Client: The target is a bacterial HicB-like antitoxin of toxin-antitoxin system domain-containing protein: MIDLPYSLVIEATEDPTFFGFYSPELEGFTGVGHSVEDCLYQARWGMREHVELLRGRSLPVPPESPDPVVTLRNESRPSVA

The starting nanobody, numbered sequentially along its chain, is: QVQLVESGGGMVQPGGSLRLSCAASGFTIDDYSMSWVRRAPGKGPEWVSTILPKGGFTYYADSVKGRFTISRDNAKNTLYLQMNSLKPEDTALYYCARSDSNVAYPLLADHWGQGTQVTVSS

Consultant: All the structures and binding outcomes here are computed predictions, not measurements.

Client: Does changing the binder's Gly55 to Pro and Tyr105 to Phe compromise recognition of the target?

Consultant: No, predicted recognition is about the same, so the starting design remains the parent sequence. Pro55 gains a contact with target Phe18. Without the tyrosine hydroxyl, position 105 loses its hydrogen bond to target Glu49, but its ring now lies against Gly46 and His50 as well as Glu49. The gains and the loss may cancel.

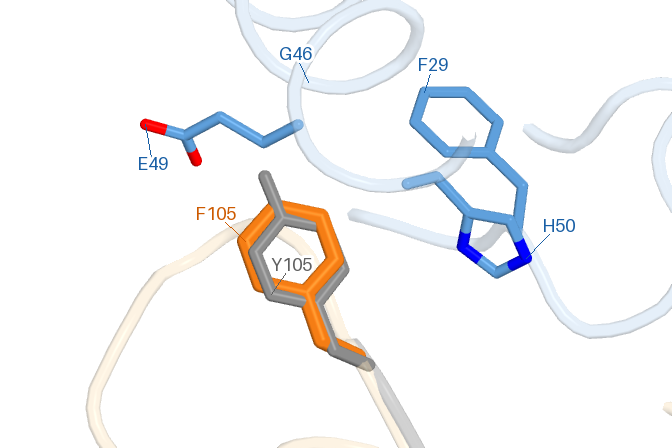
Tyr105 to Phe, with the old side chain gray, the new one orange, and target Phe29, Gly46, Glu49 and His50 blue. Each close-up shows one of several predicted models, with close polar atoms joined by dashes; some don't hold up in repeat predictions, and the text doesn't count them.

Client: Would a variant with Lys54 to Arg, Tyr59 to Arg, Val103 to Pro and Tyr105 to Phe lose grip?

Consultant: No, its modelled grip tightens greatly, and it becomes the parent sequence. Arg54 rests more fully on target Phe18. Arg59 replaces a hydrogen bond to target Glu11 with a salt bridge, and hydrogen-bonds to Thr30. Pro103 keeps target Phe21 and Phe29 and adds Trp45 and Gly46, while Phe105 spreads over the target's Trp45, Glu49, His50 and Leu53. Charge pairing and wider hydrophobic coverage plausibly help, though no single substitution can be credited.

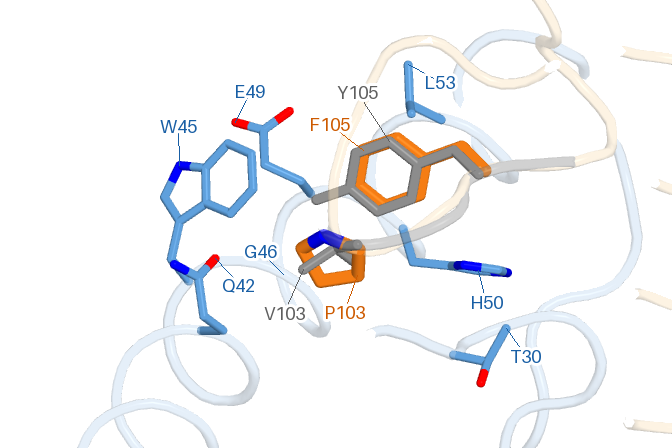
Val103 to Pro and Tyr105 to Phe, with target Trp45, Gly46, Glu49, His50 and Leu53.

Client: Which way does Phe57 to Lys shift affinity?

Consultant: Downward; predicted affinity drops sharply, so Phe57 stays. Its ring covers target Glu11, Thr13, Phe18, Phe19, Gly20 and Glu75. Lysine forms salt bridges with both glutamates but abandons Thr13, Phe18 and Phe19. Charge apparently cannot replace a broad hydrophobic ring here.

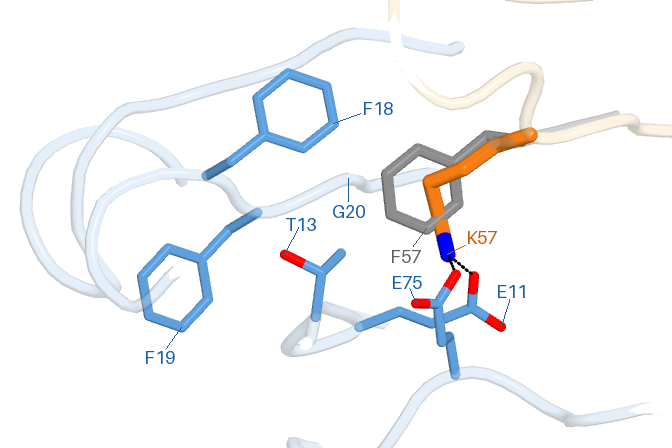
Phe57 to Lys, with target Glu11, Thr13, Phe18, Phe19 and Glu75.

Client: Do Gly56 to Arg and Ala104 to Val compromise recognition?

Consultant: No, predicted recognition improves, and both are carried forward. Where glycine has no stable contact, Arg56 touches target Phe18 and pairs with Glu14 and Glu75, although it also nears the target's like-charged Arg77. Val104 keeps the backbone hydrogen bond to target Thr30 and adds packing against it. Either substitution, or both, could be responsible.

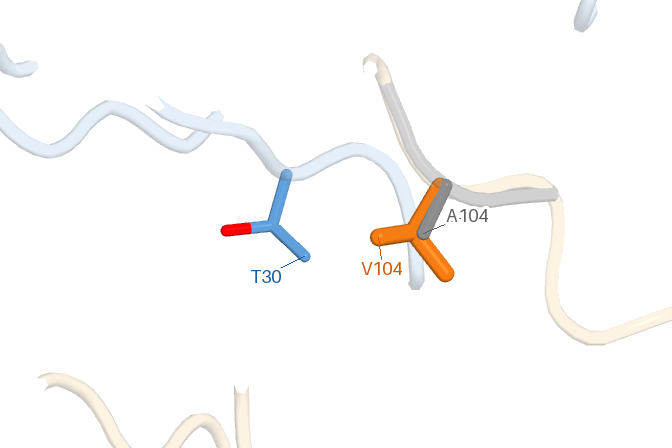
Ala104 to Val, beside target Thr30.

Client: Would the Phe57 to Asn variant lose grip?

Consultant: Yes, its grip is expected to loosen greatly, and the parent sequence stands. The small polar amide only grazes target Glu11, Phe18, Gly20 and Glu75, and the binder's Arg59 loses its contacts with target Thr30. The ring may both cover this patch and steady its neighbor.

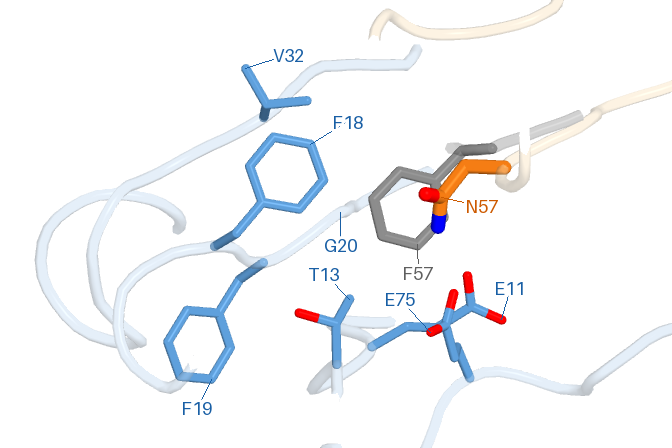
Phe57 to Asn, with target Glu11, Phe18, Gly20 and Glu75.

Client: Predict the direction in which Arg59 to Leu shifts affinity.

Consultant: Steeply downward in the prediction, so Arg59 stays. Leucine still lies against target Tyr22 and Thr30, but can make neither the salt bridge to Glu11 nor the hydrogen bond to Thr30. Binder Phe57 also loses touch with target Glu11. Leaving that carboxylate without a replacement partner is probably costly.

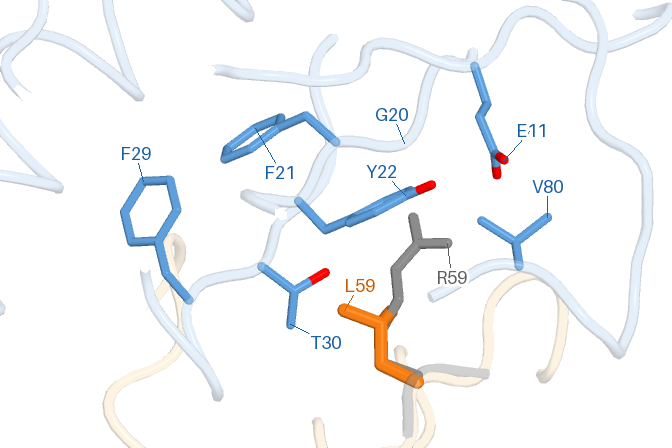
Arg59 to Leu, with target Glu11, Tyr22 and Thr30.

Client: Do Thr50 to Ile and Asn102 to Asp compromise recognition?

Consultant: Yes, predicted recognition suffers, and neither is kept. Ile50 touches target Thr30 just as threonine does. Asp102 gives up asparagine's packing and hydrogen bond with target Val32 and merely brushes Gln42. That is the visible loss, but this pair cannot show which substitution does the harm.

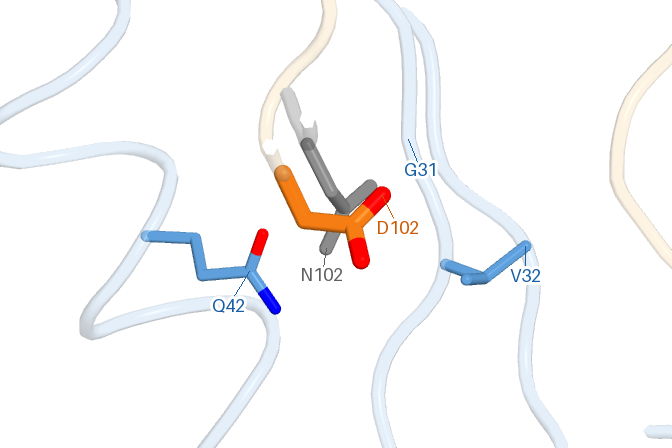
Asn102 to Asp, with target Gly31, Val32 and Gln42.

Client: If the Leu108 to Asp variant were made, would it lose grip?

Consultant: No, its computed grip tightens, making it the parent sequence. This CDR3 position keeps its contact with target Leu53 and gains a salt bridge to the target's Arg57. An acid seems to suit this basic spot on the helix.

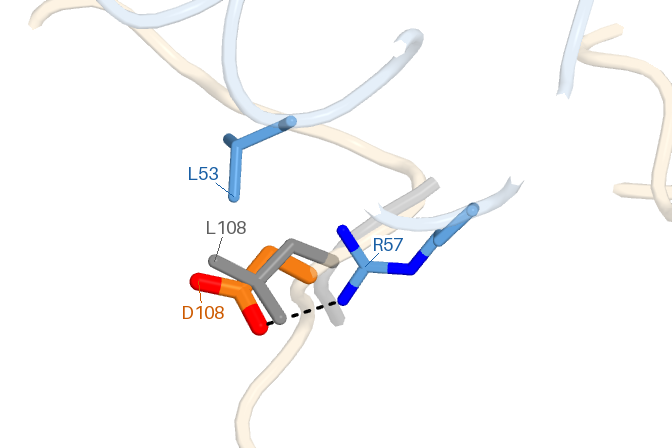
Leu108 to Asp, with target Leu53 and Arg57.

Client: Where does affinity go with Asp30 to Gly, Arg56 to Gly and Pro106 to Tyr?

Consultant: Upward; predicted affinity rises, and all three are kept. Binder position 30 has no stable contact either way. Gly56 surrenders the salt bridges to target Glu14 and Glu75, while Tyr106 keeps target Gly28 and adds His50. Elsewhere, binder Arg54 gains target Asp15 and Phe18, binder Leu52 gains target Val32, and binder Asp108 loses its salt bridge. The new contacts apparently outweigh the losses, though the credit cannot be divided.

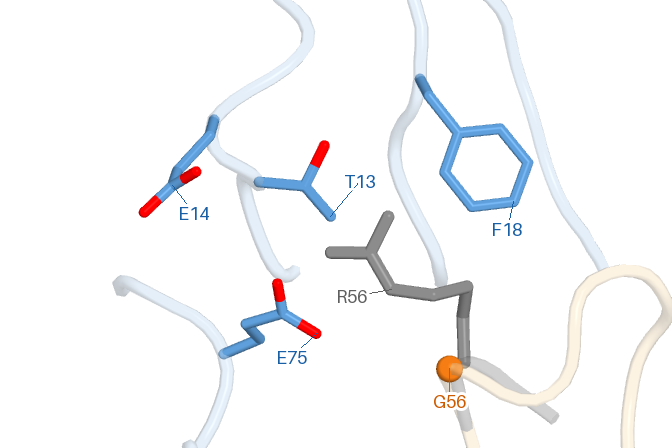
Arg56 to Gly, with target Thr13, Glu14, Phe18 and Glu75.

Client: Does Asn102 to Asp alone compromise recognition?

Consultant: No, modelled recognition is essentially unaffected, and Asn102 stays. Aspartate again loses target Val32, only skimming Gln42 and Trp45. Those Val32 contacts therefore look dispensable, which casts suspicion on Ile50 in the earlier pair, although the parent sequence has since changed.

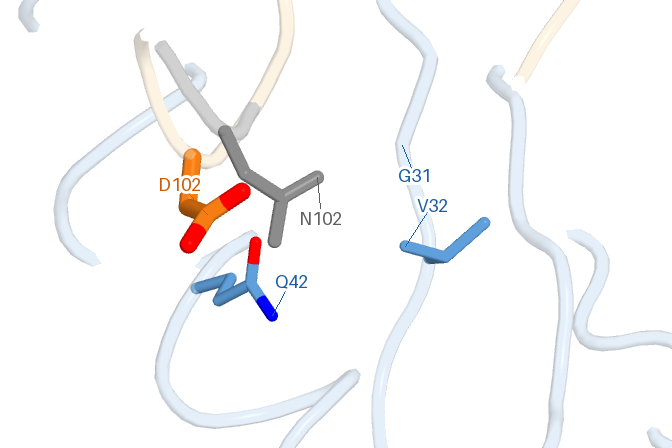
Asn102 to Asp, near target Gly31, Val32 and Gln42.

Client: Would the Arg54 to Ser variant lose grip?

Consultant: No, its predicted grip stays about the same, and the parent sequence is unchanged. Serine loses both the salt bridge to target Asp15 and the contact with Phe18. Perhaps that charge pair gains little over each partner's interaction with water.

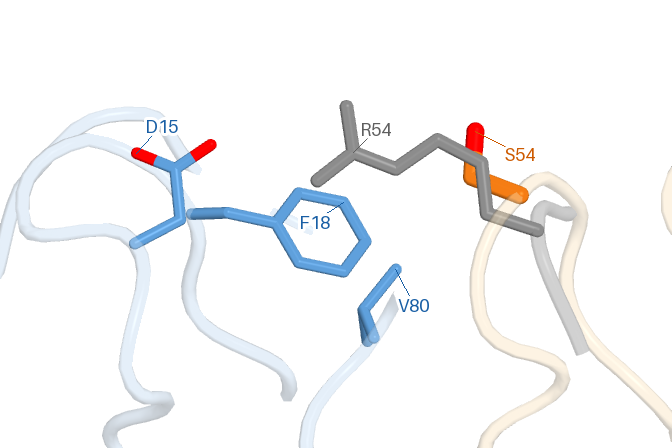
Arg54 to Ser, with target Asp15 and Phe18.

Client: Predict how Gly56 to Arg, Arg59 to Lys and Phe105 to Gln together shift affinity.

Consultant: Downward; expected affinity drops, so none is kept. Arg56 regains its salt bridges to target Glu14 and Glu75. Lys59 still pairs with target Glu11 but lets go of Thr30. Gln105 hydrogen-bonds to target Glu49 and touches Leu53, but leaves Trp45, Gly46 and His50. Lost packing may outweigh the added polar bonds, though no substitution is isolated.

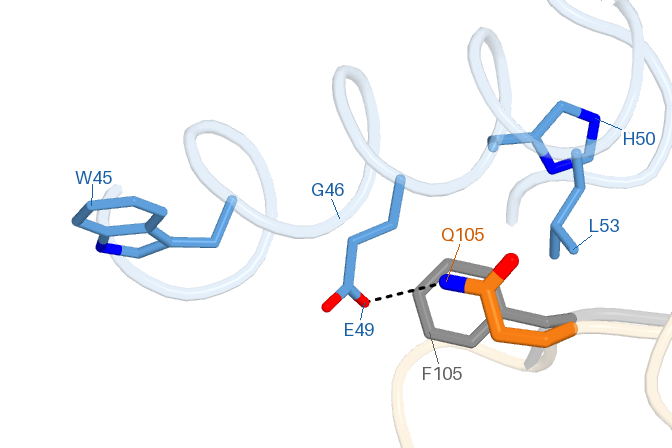
Phe105 to Gln, with target Trp45, Gly46, Glu49, His50 and Leu53.

Client: Does Tyr106 to Val compromise recognition?

Consultant: Yes, predicted recognition is badly compromised, so Tyr106 stays. Valine holds neither target Gly28 nor His50, and the binder's adjacent Leu107 comes away from target Leu53 and Leu54. Binder Asp108 recovers its salt bridge to target Arg57 without rescuing the variant. The ring probably helps seat this stretch of CDR3.

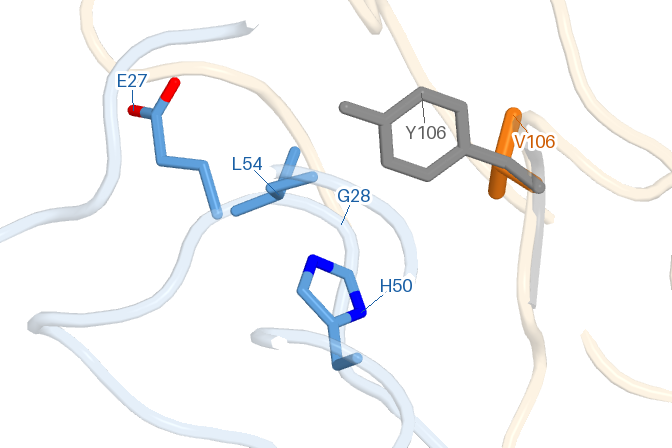
Tyr106 to Val, with target Glu27, Gly28, His50 and Leu54.

Client: Would a variant with Phe57 to Trp and Arg59 to Val lose grip?

Consultant: No, its modelled grip is about level, and the parent sequence stands. Val59 touches target Tyr22 and Thr30 but loses arginine's polar bonds, much as leucine does. This time, however, Trp57 hydrogen-bonds to target Glu11 while lying across Gly20, Phe21, Tyr22 and Glu75. The indole may compensate by supplying both a broad ring and a partner for the carboxylate.

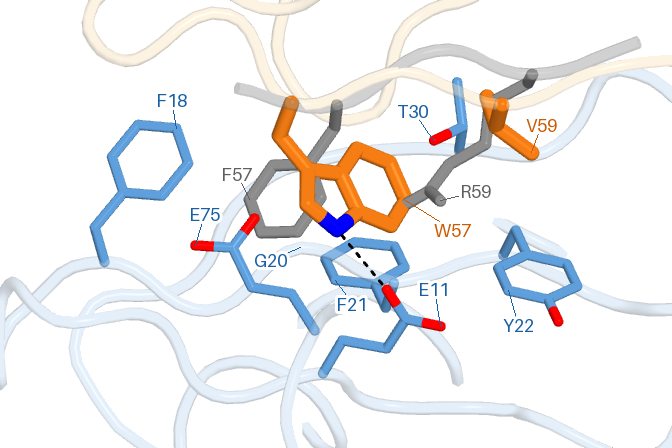
Phe57 to Trp and Arg59 to Val, with target Glu11, Gly20, Phe21, Tyr22 and Thr30.

Client: Which way does Asn102 to Thr move affinity?

Consultant: Neither way; predicted affinity is roughly unchanged, so Asn102 remains. Threonine preserves the packing on target Val32 and the hydrogen bond to its backbone, and adds packing and a hydrogen bond with Gln42. The position seems tolerant, since neither adding nor removing contacts changes much.

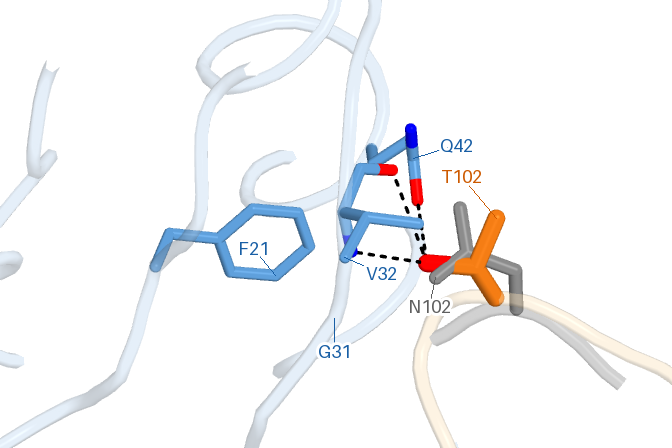
Asn102 to Thr, with target Phe21, Gly31, Val32 and Gln42.

Client: Do Leu52 to His, Phe57 to His and Pro103 to Gln compromise recognition?

Consultant: Yes, severely in the prediction, and none is carried forward. His52 adds a hydrogen bond to target Thr30. His57 bonds to target Glu11 and Glu75 but leaves Thr13, Phe18 and Phe19. Gln103 only skims the target's Phe21, Phe29 and Trp45, where proline nestles. Trading hydrophobic packing for polar groups is a plausible cause, though the blame cannot be apportioned.

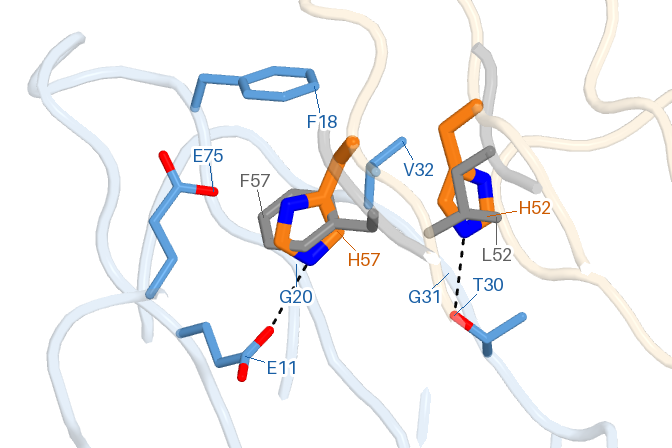
Phe57 to His and Leu52 to His, with target Glu11, Phe18, Thr30, Val32 and Glu75.

Client: Would the Phe57 to Thr variant lose grip?

Consultant: Yes, its computed grip loosens greatly, so Phe57 is retained. The ring's whole footprint gives way to a hydrogen bond with target Glu75, and binder Arg59 loses target Glu11 and Thr30. This again suggests that the ring supports its neighbor.

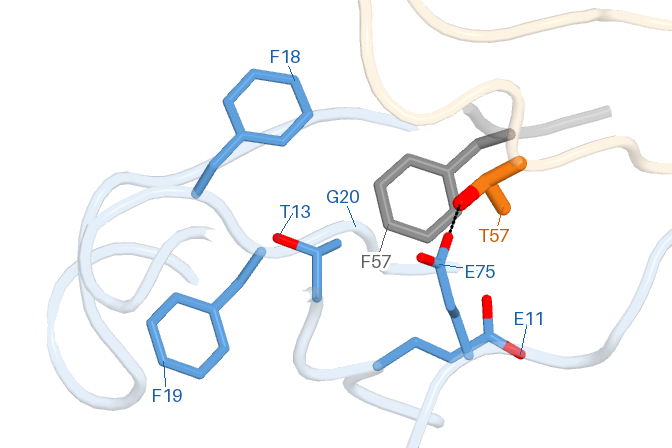
Phe57 to Thr, with target Glu11, Thr13, Phe18, Phe19 and Glu75.

Client: Predict the affinity shift for Pro53 to Ile, Phe57 to Asn, Pro103 to Tyr and Leu107 to Tyr.

Consultant: Downward; predicted affinity falls a long way, and the parent sequence stands. Ile53 settles against target Phe18 and Val32, but Asn57 hardly reaches the patch that phenylalanine covers. Tyr103 exchanges target Gln42 and Trp45 for Gly46 and Glu49. Tyr107 loses target Leu53 and a backbone hydrogen bond to target Arg57. Asn57 is very damaging alone in an earlier parent sequence and could suffice, leaving the other effects unknown.

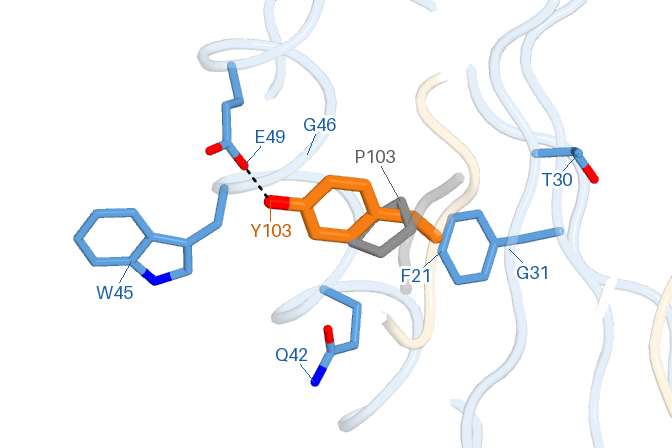
Pro103 to Tyr, with target Phe21, Gln42, Trp45, Gly46 and Glu49.

Client: Which design is best overall?

Consultant: The current parent sequence, predicted to bind far better than the start. It carries Asp30 to Gly, Lys54 to Arg, Tyr59 to Arg, Val103 to Pro, Ala104 to Val, Tyr105 to Phe, Pro106 to Tyr and Leu108 to Asp.

Its sequence is: QVQLVESGGGMVQPGGSLRLSCAASGFTIGDYSMSWVRRAPGKGPEWVSTILPRGGFTRYADSVKGRFTISRDNAKNTLYLQMNSLKPEDTALYYCARSDSNPVFYLDADHWGQGTQVTVSS

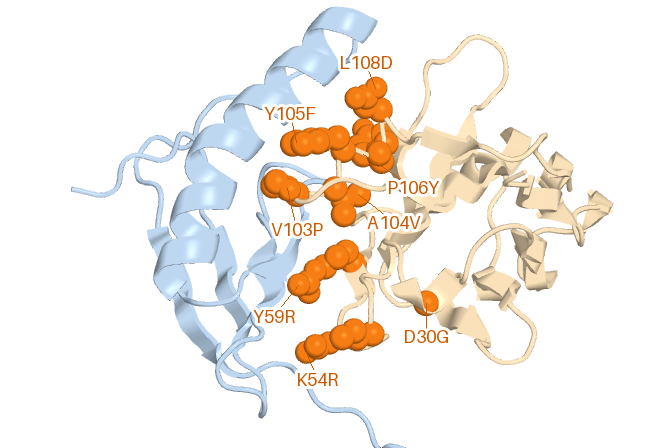
The whole final complex, with the target pale blue, the binder pale orange and side chains that differ from the start as orange spheres.

Client: What does this target want from a binder?

Consultant: In CDR2, the predictions favor a large hydrophobic ring at binder position 57, over the target strand around Gly20, and a polar partner for target Glu11. Phe57 with Arg59 provides both, and Trp57 with Val59 does about as well.

In CDR3, they favor Tyr106 against target Gly28 and His50. Compact Pro103 among the target's aromatic rings, Val104 on target Thr30 and Phe105 along the helix also belong to improved variants, though only in combinations. Aspartate is favored at 108, even if its salt bridge comes and goes. Binder positions 54 and 102 tolerate the polar replacements tried singly.

The predictions argue against lysine or small polar residues at 57, shrinking Tyr106 to valine, and removing Arg59 with nothing else to engage target Glu11. Variants that trade aromatic packing for extra hydrogen bonds or salt bridges consistently fare worse.